The surface this binder covers is a stretch of strands and loops with a helix alongside, offering a mix of hydrophobic side chains and hydrogen-bonding groups. It belongs to the putative pre-16S rRNA nuclease of Buchnera aphidicola, and the binder is a nanobody. Every structure and binding effect we discuss is computed rather than measured, so any of them may be mistaken.

Here is the target: MLILSFDFGTKNIGAAIGQNITYTAHALNSIKVIKGIPDWKKISYLIKYWMPKLIIVGYPLHMDGSKQKMTQKTIIFSKLLKKKYHIDVQLHDERLTTIEAKSILYTNGGYKKLKKKNIDSLSAALILESWFQKTKFKKI

And here is the starting nanobody: QVQLVESGGGLVQAGGSLRLSCAASGFTHKILEMAWYRQAPGKEREWVAAIDFDYGLTKYADSVKGRFTISRDNAKNTVYLQMNSLKPEDTAVYYCYVFSRRHYWGQGTQVTVSA

Co-folded model of the target and the binder:
């Protein structure tokens, strides 16, 4: 079963692909968001290319002092994904994955790899890996 | 005509070293990851090491950290597994894995570590 994950953001959406046989996740090219509108042509391309059975979307929790707009925008994005593609969508806690992505990129490529699009796509891969770990333990 | 060719397996004494190679050819889609998995007799296939093709990030199973190194030839779709300080428990068939739109597995190469 192939699983596509997204890290929703106001300027970029990180994307990753993974599977539940070997529990691996891989960063894909990020998706641009222009004036709050995701590049739905690119998302449709990913869906058609990968044929995922499940979509995971990072869920922003504990955005203290932040407007509910980001959480609400993520929920709206998730509902649009289900409506457009008829694929199950799950929200998954993403609070630590961006920090981990920055650390990984800095260690392996220094400041040059800290571009926002690289962080977002690696964060999407880490979200999916976190989801795999949580799902594995839930079986026990 | 996708091909995965593993090489470098063999018999080695404990504490010794081996270097595995996997050459990937015939892929028409971008390779996202190459990795090594292993399967000992009567056990499930387990992940050993992986390298991401976009960022060059490496990951290792805890059982091999500090002893094994995965690397890539930048000019080829070839990955290596340098295995140092080998232990009898490292005895297994080692499989090359490629993720490129689909999953691809090599035929495997036997590694045997004698006490």
């Amino acid at each position: 079963m192939l699983i596509l994950s997204f890290d929703f953001g106001t300027k970029n959406i990180g994307a990753a692909i993974g599977q539940n046989i070997t529990y691996t996740a891989h960063a894909l090219n990020s998706i641009k968001v222009i004036k709050g509108i995701p590049d739905w042509k690119k998302i449709s391309y990913l869906i058609k290319y990968w044929m995922p059975k499940l979509i995971i979307v990072g869920y922003p929790l504990h955005m203290d002092g932040s407007k509910q707009k980001m959480t609400q925008k993520t929920i709206i994005f998730s509902k649009l994904l289900k409506k457009k593609y008829h694929i199950d969508v799950q929200l998954h806690d993403e609070r630590l994955t961006t920090i981990e992505a920055k650390s990984i990129l800095y260690t392996n490529g220094g400041y040059k790899k800290l571009k926002k699009k690289n962080i977002d796509s690696l964060s999407a891969a880490l979200i999916l890996e976190s989801w795999f770990q949580k799902t594995k333990f839930k079986k026990i | 005509q996708v091909q995965l060719v593993e090489s470098g397996g063999g018999l080695v004494q404990a504490g010794g070293s081996l270097r595995l190679s996997c050459a990937a050819s015939g892929f028409t889609h971008k390779i996202l990851e190459m990795a090594w998995y292993r399967q000992a007799p009567g056990k499930e296939r387990e992940w050993v090491a992986a390298i991401d093709f976009d960022y060059g990030l490496t990951k290792y199973a805890d059982s091999v950290k500090g002893r094994f190194t995965i690397s890539r030839d930048n000019a080829k779709n070839t990955v290596y597994l340098q295995m140092n300080s080998l232990k009898p428990e490292d005895t297994a068939v080692y499989y090359c894995y490629v993720f490129s739109r689909r999953h691809y597995w090599g035929q495997g190469t036997q590694v045997t570590v004698s006490a």

We number residues straight along each chain, with no antibody scheme. At the outset, the nanobody's CDR1 lies against the target's His26, Tyr49 and Trp50. CDR3 meets the target's Leu2, Ile17 and Gln19, the framework touches its Thr22, and CDR2 reaches across to its Leu105, Lys113 and their neighbors. Each variant is compared with the parent sequence, meaning the best design we have at that point.

We begin in CDR2 with G56L, where the glycine only grazes the target's Lys113. If this substitution goes ahead, the parent sequence is predicted to be roughly matched as a binder. The leucine finds no lasting contact, the pose shifts, and the binder's Tyr55 loses a backbone hydrogen bond to that lysine. A hydrophobic side chain presumably offers little with nothing to rest on. We keep the glycine.

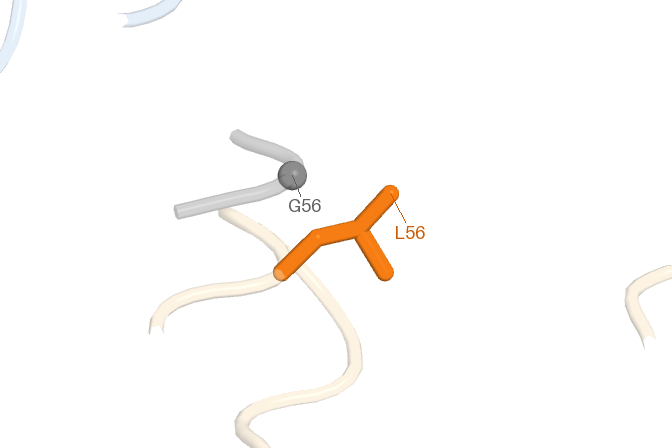
G56L with no target residue near enough to draw; in all close-ups the old side chain is gray, the new one orange and any target residues blue. Throughout, dashed lines are the polar contacts of just the one model drawn; the description keeps to bonds found in a majority of the models.

Consider H29Q, in CDR1, where the histidine rests on the target's Tyr49 and hydrogen bonds to it. Relative to the parent sequence, predicted affinity is neither raised nor lowered to speak of. Glutamine keeps the hydrogen bond but gives up the packing. Elsewhere, the binder's Tyr37 and Asp52 gain hydrogen bonds while CDR2 loses other contacts, so the changes may simply cancel. The histidine stays.

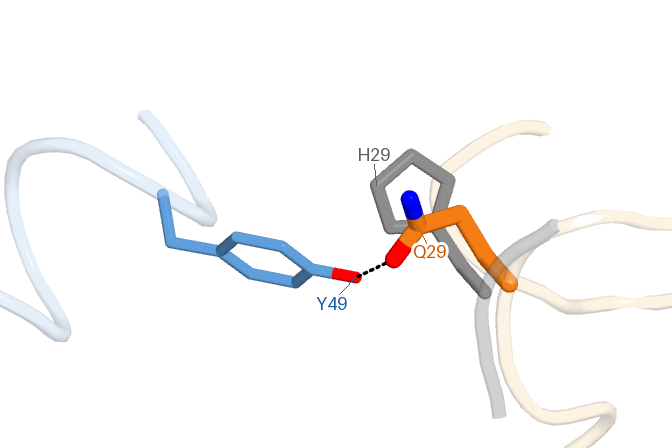
H29Q beside the target's Tyr49.

H29I replaces that same histidine, Tyr49's partner, with a side chain that cannot hydrogen bond. The computed verdict on binding is neutral. Isoleucine hardly reaches the tyrosine; the framework gains contacts with the target's Ile21, and the binder's Tyr55 loses some of its own. Since histidine, glutamine and isoleucine fare alike, this hydrogen bond seems dispensable. Our parent is still the starting sequence.

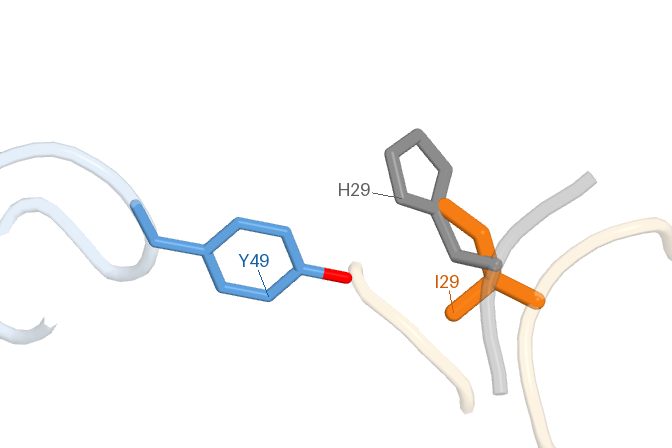
H29I with the target's Tyr49.

Now the binder is changed by H103Q, in CDR3, where the histidine lies against the target's Gln19. What follows in the prediction is enhanced binding. The glutamine hydrogen bonds to Gln19 and packs against the target's Leu2. The pose also shifts: the binder's Glu33 and Asp52 gain hydrogen bonds to the target's Thr22 and His26, its Tyr37 settles on Ile21, and its Tyr55 and Leu57 shed contacts. A flexible amide probably suits this partly polar spot better than a rigid ring, though the repositioning may contribute too. This variant becomes the parent sequence.

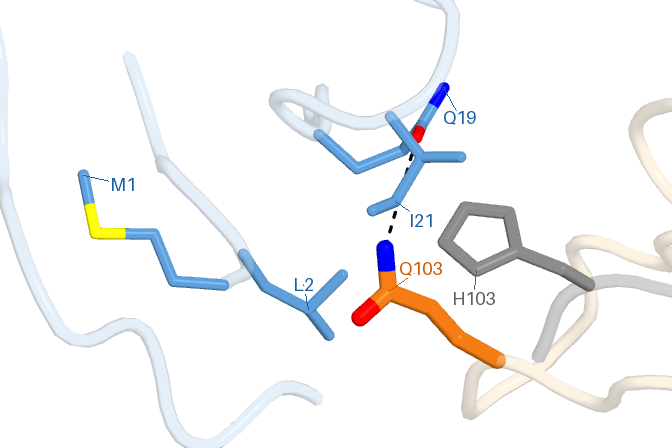
H103Q among the target's Met1, Leu2, Gln19 and Ile21.

Back in CDR1, E33P replaces a glutamate that hydrogen bonds to the target's Thr22, Thr24 and His26 and lies against the threonines. If we make this substitution, the parent is expected to remain by far the better binder. The variant has no reliable pose, so we cannot read off new contacts. Proline's side chain cannot hydrogen bond and its ring constrains the backbone; either could explain the loss. We leave it behind.

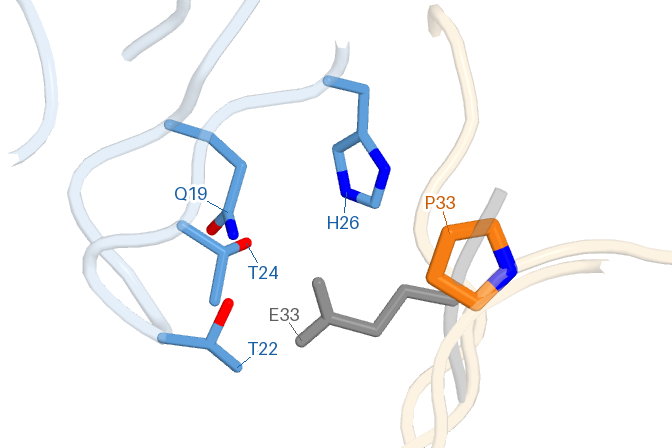
E33P laid onto the parent's pose, with the target's Gln19, Thr22, Thr24 and His26.

Consider D52Q, in CDR2, whose aspartate hydrogen bonds to the target's His26. Modelled affinity stays about where the parent has it. The longer, neutral glutamine leans on the histidine instead of bonding to it. Apparently one kind of contact can stand in for the other here, and a negative charge is not required. We retain the aspartate.

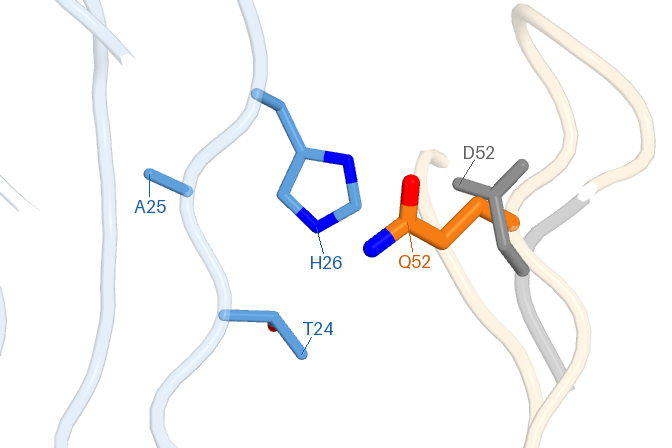
D52Q near the target's Thr24, Ala25 and His26.

Y97M takes us to the base of CDR3, where the tyrosine hydrogen bonds to the target's Gln19 and spreads over Gln19, Ile21 and Thr22. Here the predicted verdict is strongly unfavorable, and no dependable binding arrangement emerges. Methionine is hydrophobic but has neither the flat ring nor the hydroxyl, which suggests that hydrophobic bulk alone is not enough. The tyrosine stays.

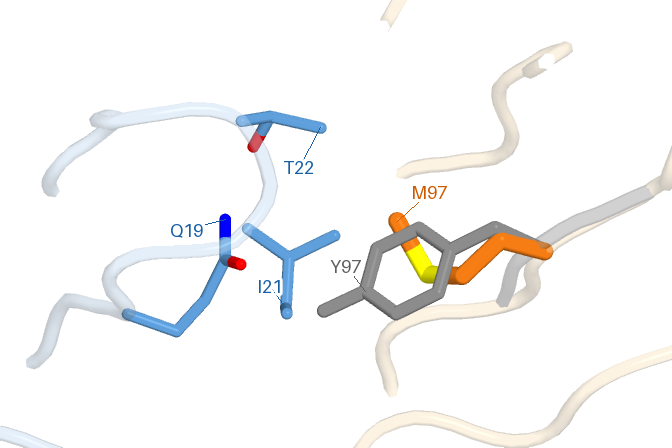
Y97M superimposed on the parent's pose, alongside the target's Gln19, Ile21 and Thr22.

Two residues along, the binder is changed by F99E. The phenylalanine sits among the target's Leu2, Ile17, Gly18, Gln19, His26 and Trp50. The computed consequence is severely impaired binding, with the nanobody's placement left uncertain. This is a largely hydrophobic hollow, and a carboxylate would probably pay heavily to shed its water there while filling the space poorly. The parent is unchanged.

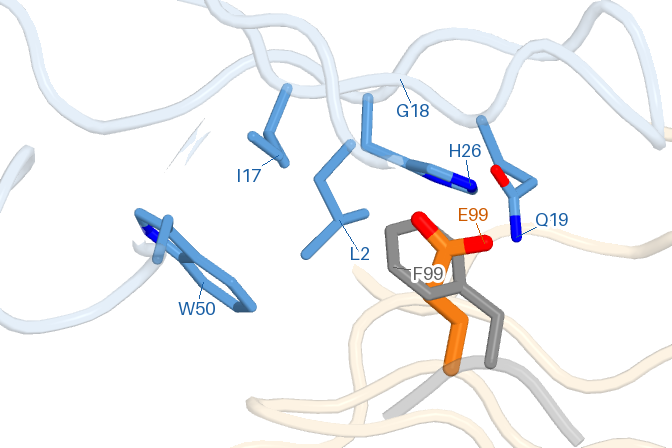
F99E with the target's Leu2, Ile17, Gly18, Gln19, His26 and Trp50.

Y97D returns to the tyrosine that covers the target's Ile21 and Thr22 and bonds to its Gln19. If aspartate goes in, the parent is predicted to be much the stronger binder. Again we have no trustworthy pose. Aspartate can hydrogen bond, but it is short and charged. Taken with methionine, it suggests that this site wants tyrosine's broad ring, perhaps together with its polar tip. We keep the parent.

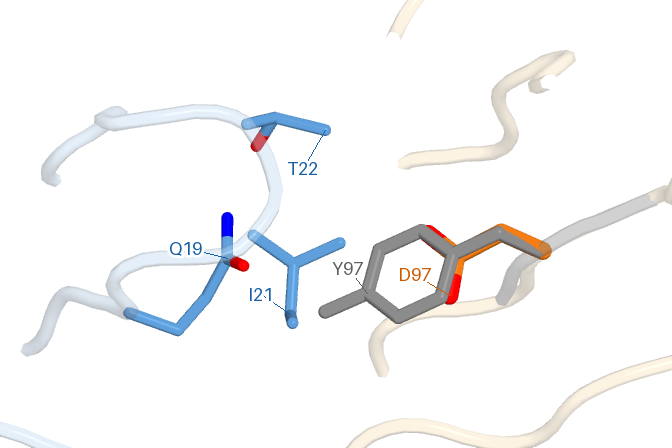
Y97D overlaid on the parent's pose, with the target's Gln19, Ile21 and Thr22.

Consider F99Y, which adds a hydroxyl to the ring nestled among the target's Leu2, Ile17 and Trp50. Predicted affinity is sharply lowered, and the complex cannot be modelled with confidence. So an aromatic ring is no guarantee. The hollow likely has no room for the extra oxygen, or no partner for it once buried. Phenylalanine remains.

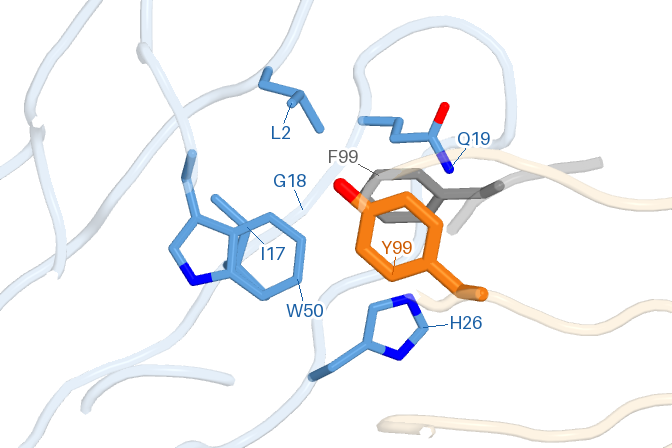
F99Y shown with the target's Leu2, Ile17, Gly18, Gln19, His26 and Trp50.

Looking at L32W, in CDR1, we have a leucine that rests against the target's His26 and Trp50. The modelled verdict on binding is favorable. Tryptophan keeps those contacts and extends to the target's Leu28, while the binder's Phe99 loses touch with Gly18. The broad indole plausibly covers hydrophobic surface that leucine leaves exposed. We carry L32W forward, so the parent sequence is now L32W/H103Q.

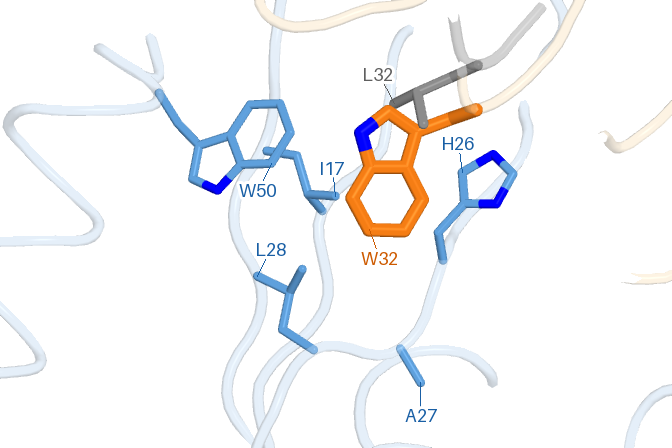
L32W amid the target's Ile17, His26, Ala27, Leu28 and Trp50.

The binder is next changed by F99V, at the ring that now contacts the target's Leu2, Ile17, Gln19, His26 and Trp50. What follows is a large predicted loss of binding, without a credible pose. Valine is nonpolar, but probably too short to fill the hollow. Together with glutamate and tyrosine, it points to a site that is selective for both size and chemistry. The phenylalanine is kept.

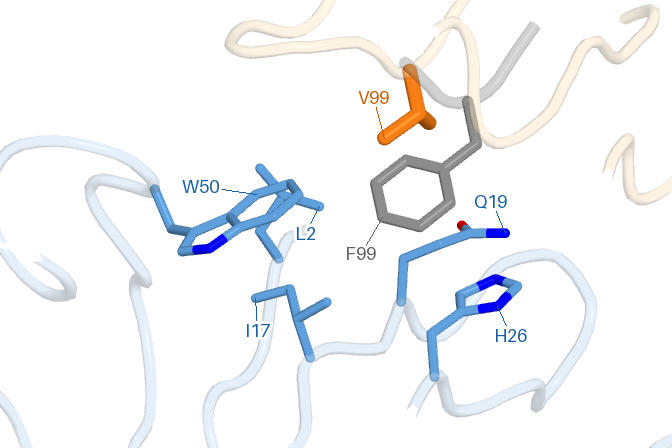
F99V with the target's Leu2, Ile17, Gln19, His26 and Trp50.

E33D shortens the CDR1 glutamate that bonds to the target's Thr22, Thr24 and His26. If this goes ahead, the parent is predicted to be outperformed. Aspartate hydrogen bonds to the target's Gln19 and His26, and packs against Thr24 and His26. The binder's Ala50 now touches Thr22 and its Asp54 bonds to His26, although its Phe99 loses contact with that histidine. Unlike proline, aspartate preserves the carboxylate, and the shorter arm may let the surfaces fit more closely. The parent sequence becomes L32W/E33D/H103Q.

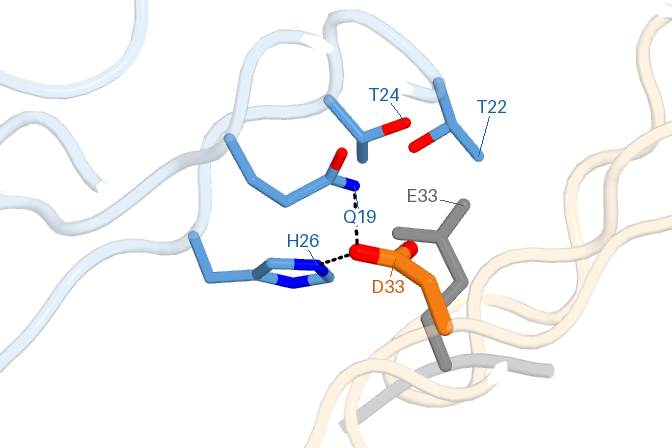
E33D facing the target's Gln19, Thr22, Thr24 and His26.

Consider R101S, in CDR3, where the arginine lies along the target's Tyr49 and hydrogen bonds to its backbone. Relative to the parent, computed affinity is greatly lowered. Serine only brushes Tyr49 and Trp50. The binder's His29 stops packing against Tyr49, and its Arg102 loses a hydrogen bond to the target's Trp50 backbone and its contact with Met51. The binder's Asp33 gains a bond to the target's Thr24, evidently too little to compensate. Arginine's reach seems to hold this whole edge against the helix, and we keep it.

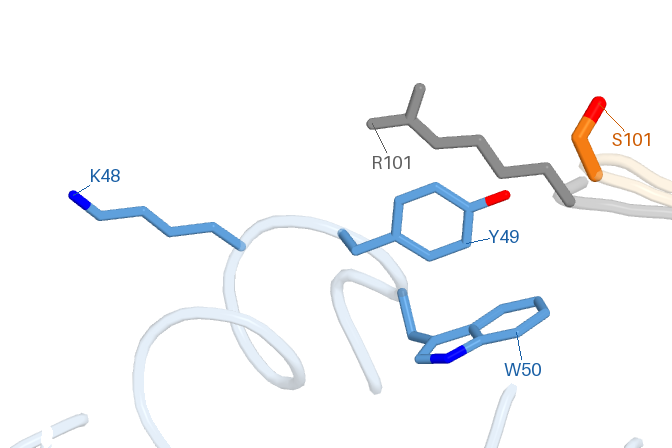
R101S next to the target's Lys48, Tyr49 and Trp50.

D54R reverses the charge of the CDR2 aspartate that hydrogen bonds to the target's His26. The predicted verdict is unfavorable. Arginine bonds to the backbone of the target's Ala27 instead, and the binder's Asp33 again picks up Thr24. The contacts alone do not clearly explain the decline; perhaps a short, acidic side chain suits the histidine better than a long, positive one. The aspartate stays.

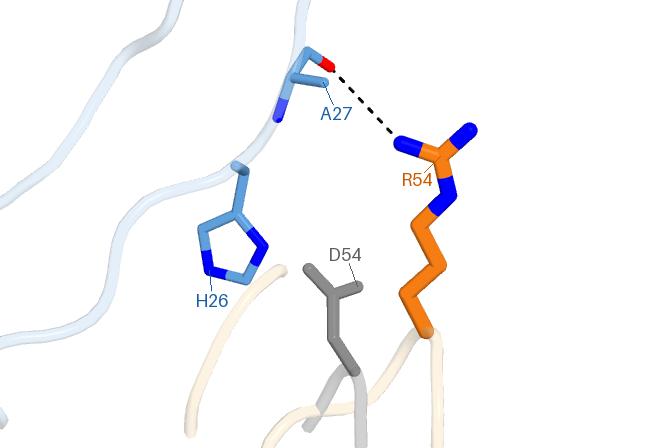
D54R by the target's His26 and Ala27.

That leaves L32W/E33D/H103Q as the best design overall. It is predicted to bind far better than the starting nanobody, with a confidently modelled interface.

Here is its sequence: QVQLVESGGGLVQAGGSLRLSCAASGFTHKIWDMAWYRQAPGKEREWVAAIDFDYGLTKYADSVKGRFTISRDNAKNTVYLQMNSLKPEDTAVYYCYVFSRRQYWGQGTQVTVSA

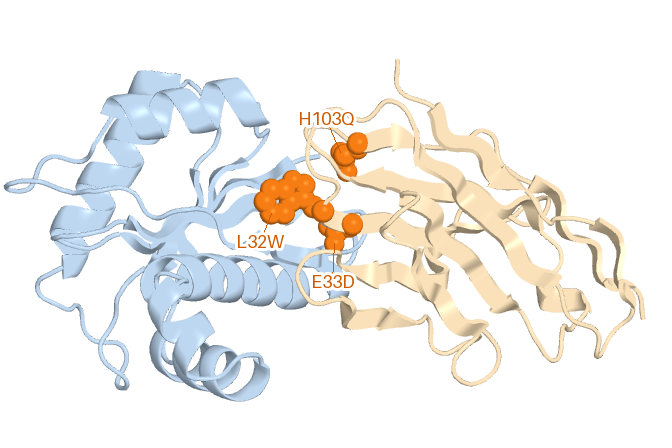
The whole final complex, with the target pale blue, the binder pale orange and the side chains that differ from the start as orange spheres.

So what does this target want from a binder? The predictions favor an interface carried by Phe99 in the hollow formed by the target's Leu2, Gln19 and Trp50, Tyr97 across its Gln19, Ile21 and Thr22, and the long Arg101 against its Tyr49. Around these, they favor a large aromatic at binder position 32, a short carboxylate at 33, an aspartate over an arginine at 54, and a flexible amide at 103, which in the final model bonds to the target's Met1 backbone and rests on Leu2. Binder positions 29, 52 and 56 tolerate the substitutions tried. What the predictions warn against is shrinking the side chain at 99 or adding polarity to it, giving up the ring at 97, putting proline at 33, and cutting short the side chain at 101.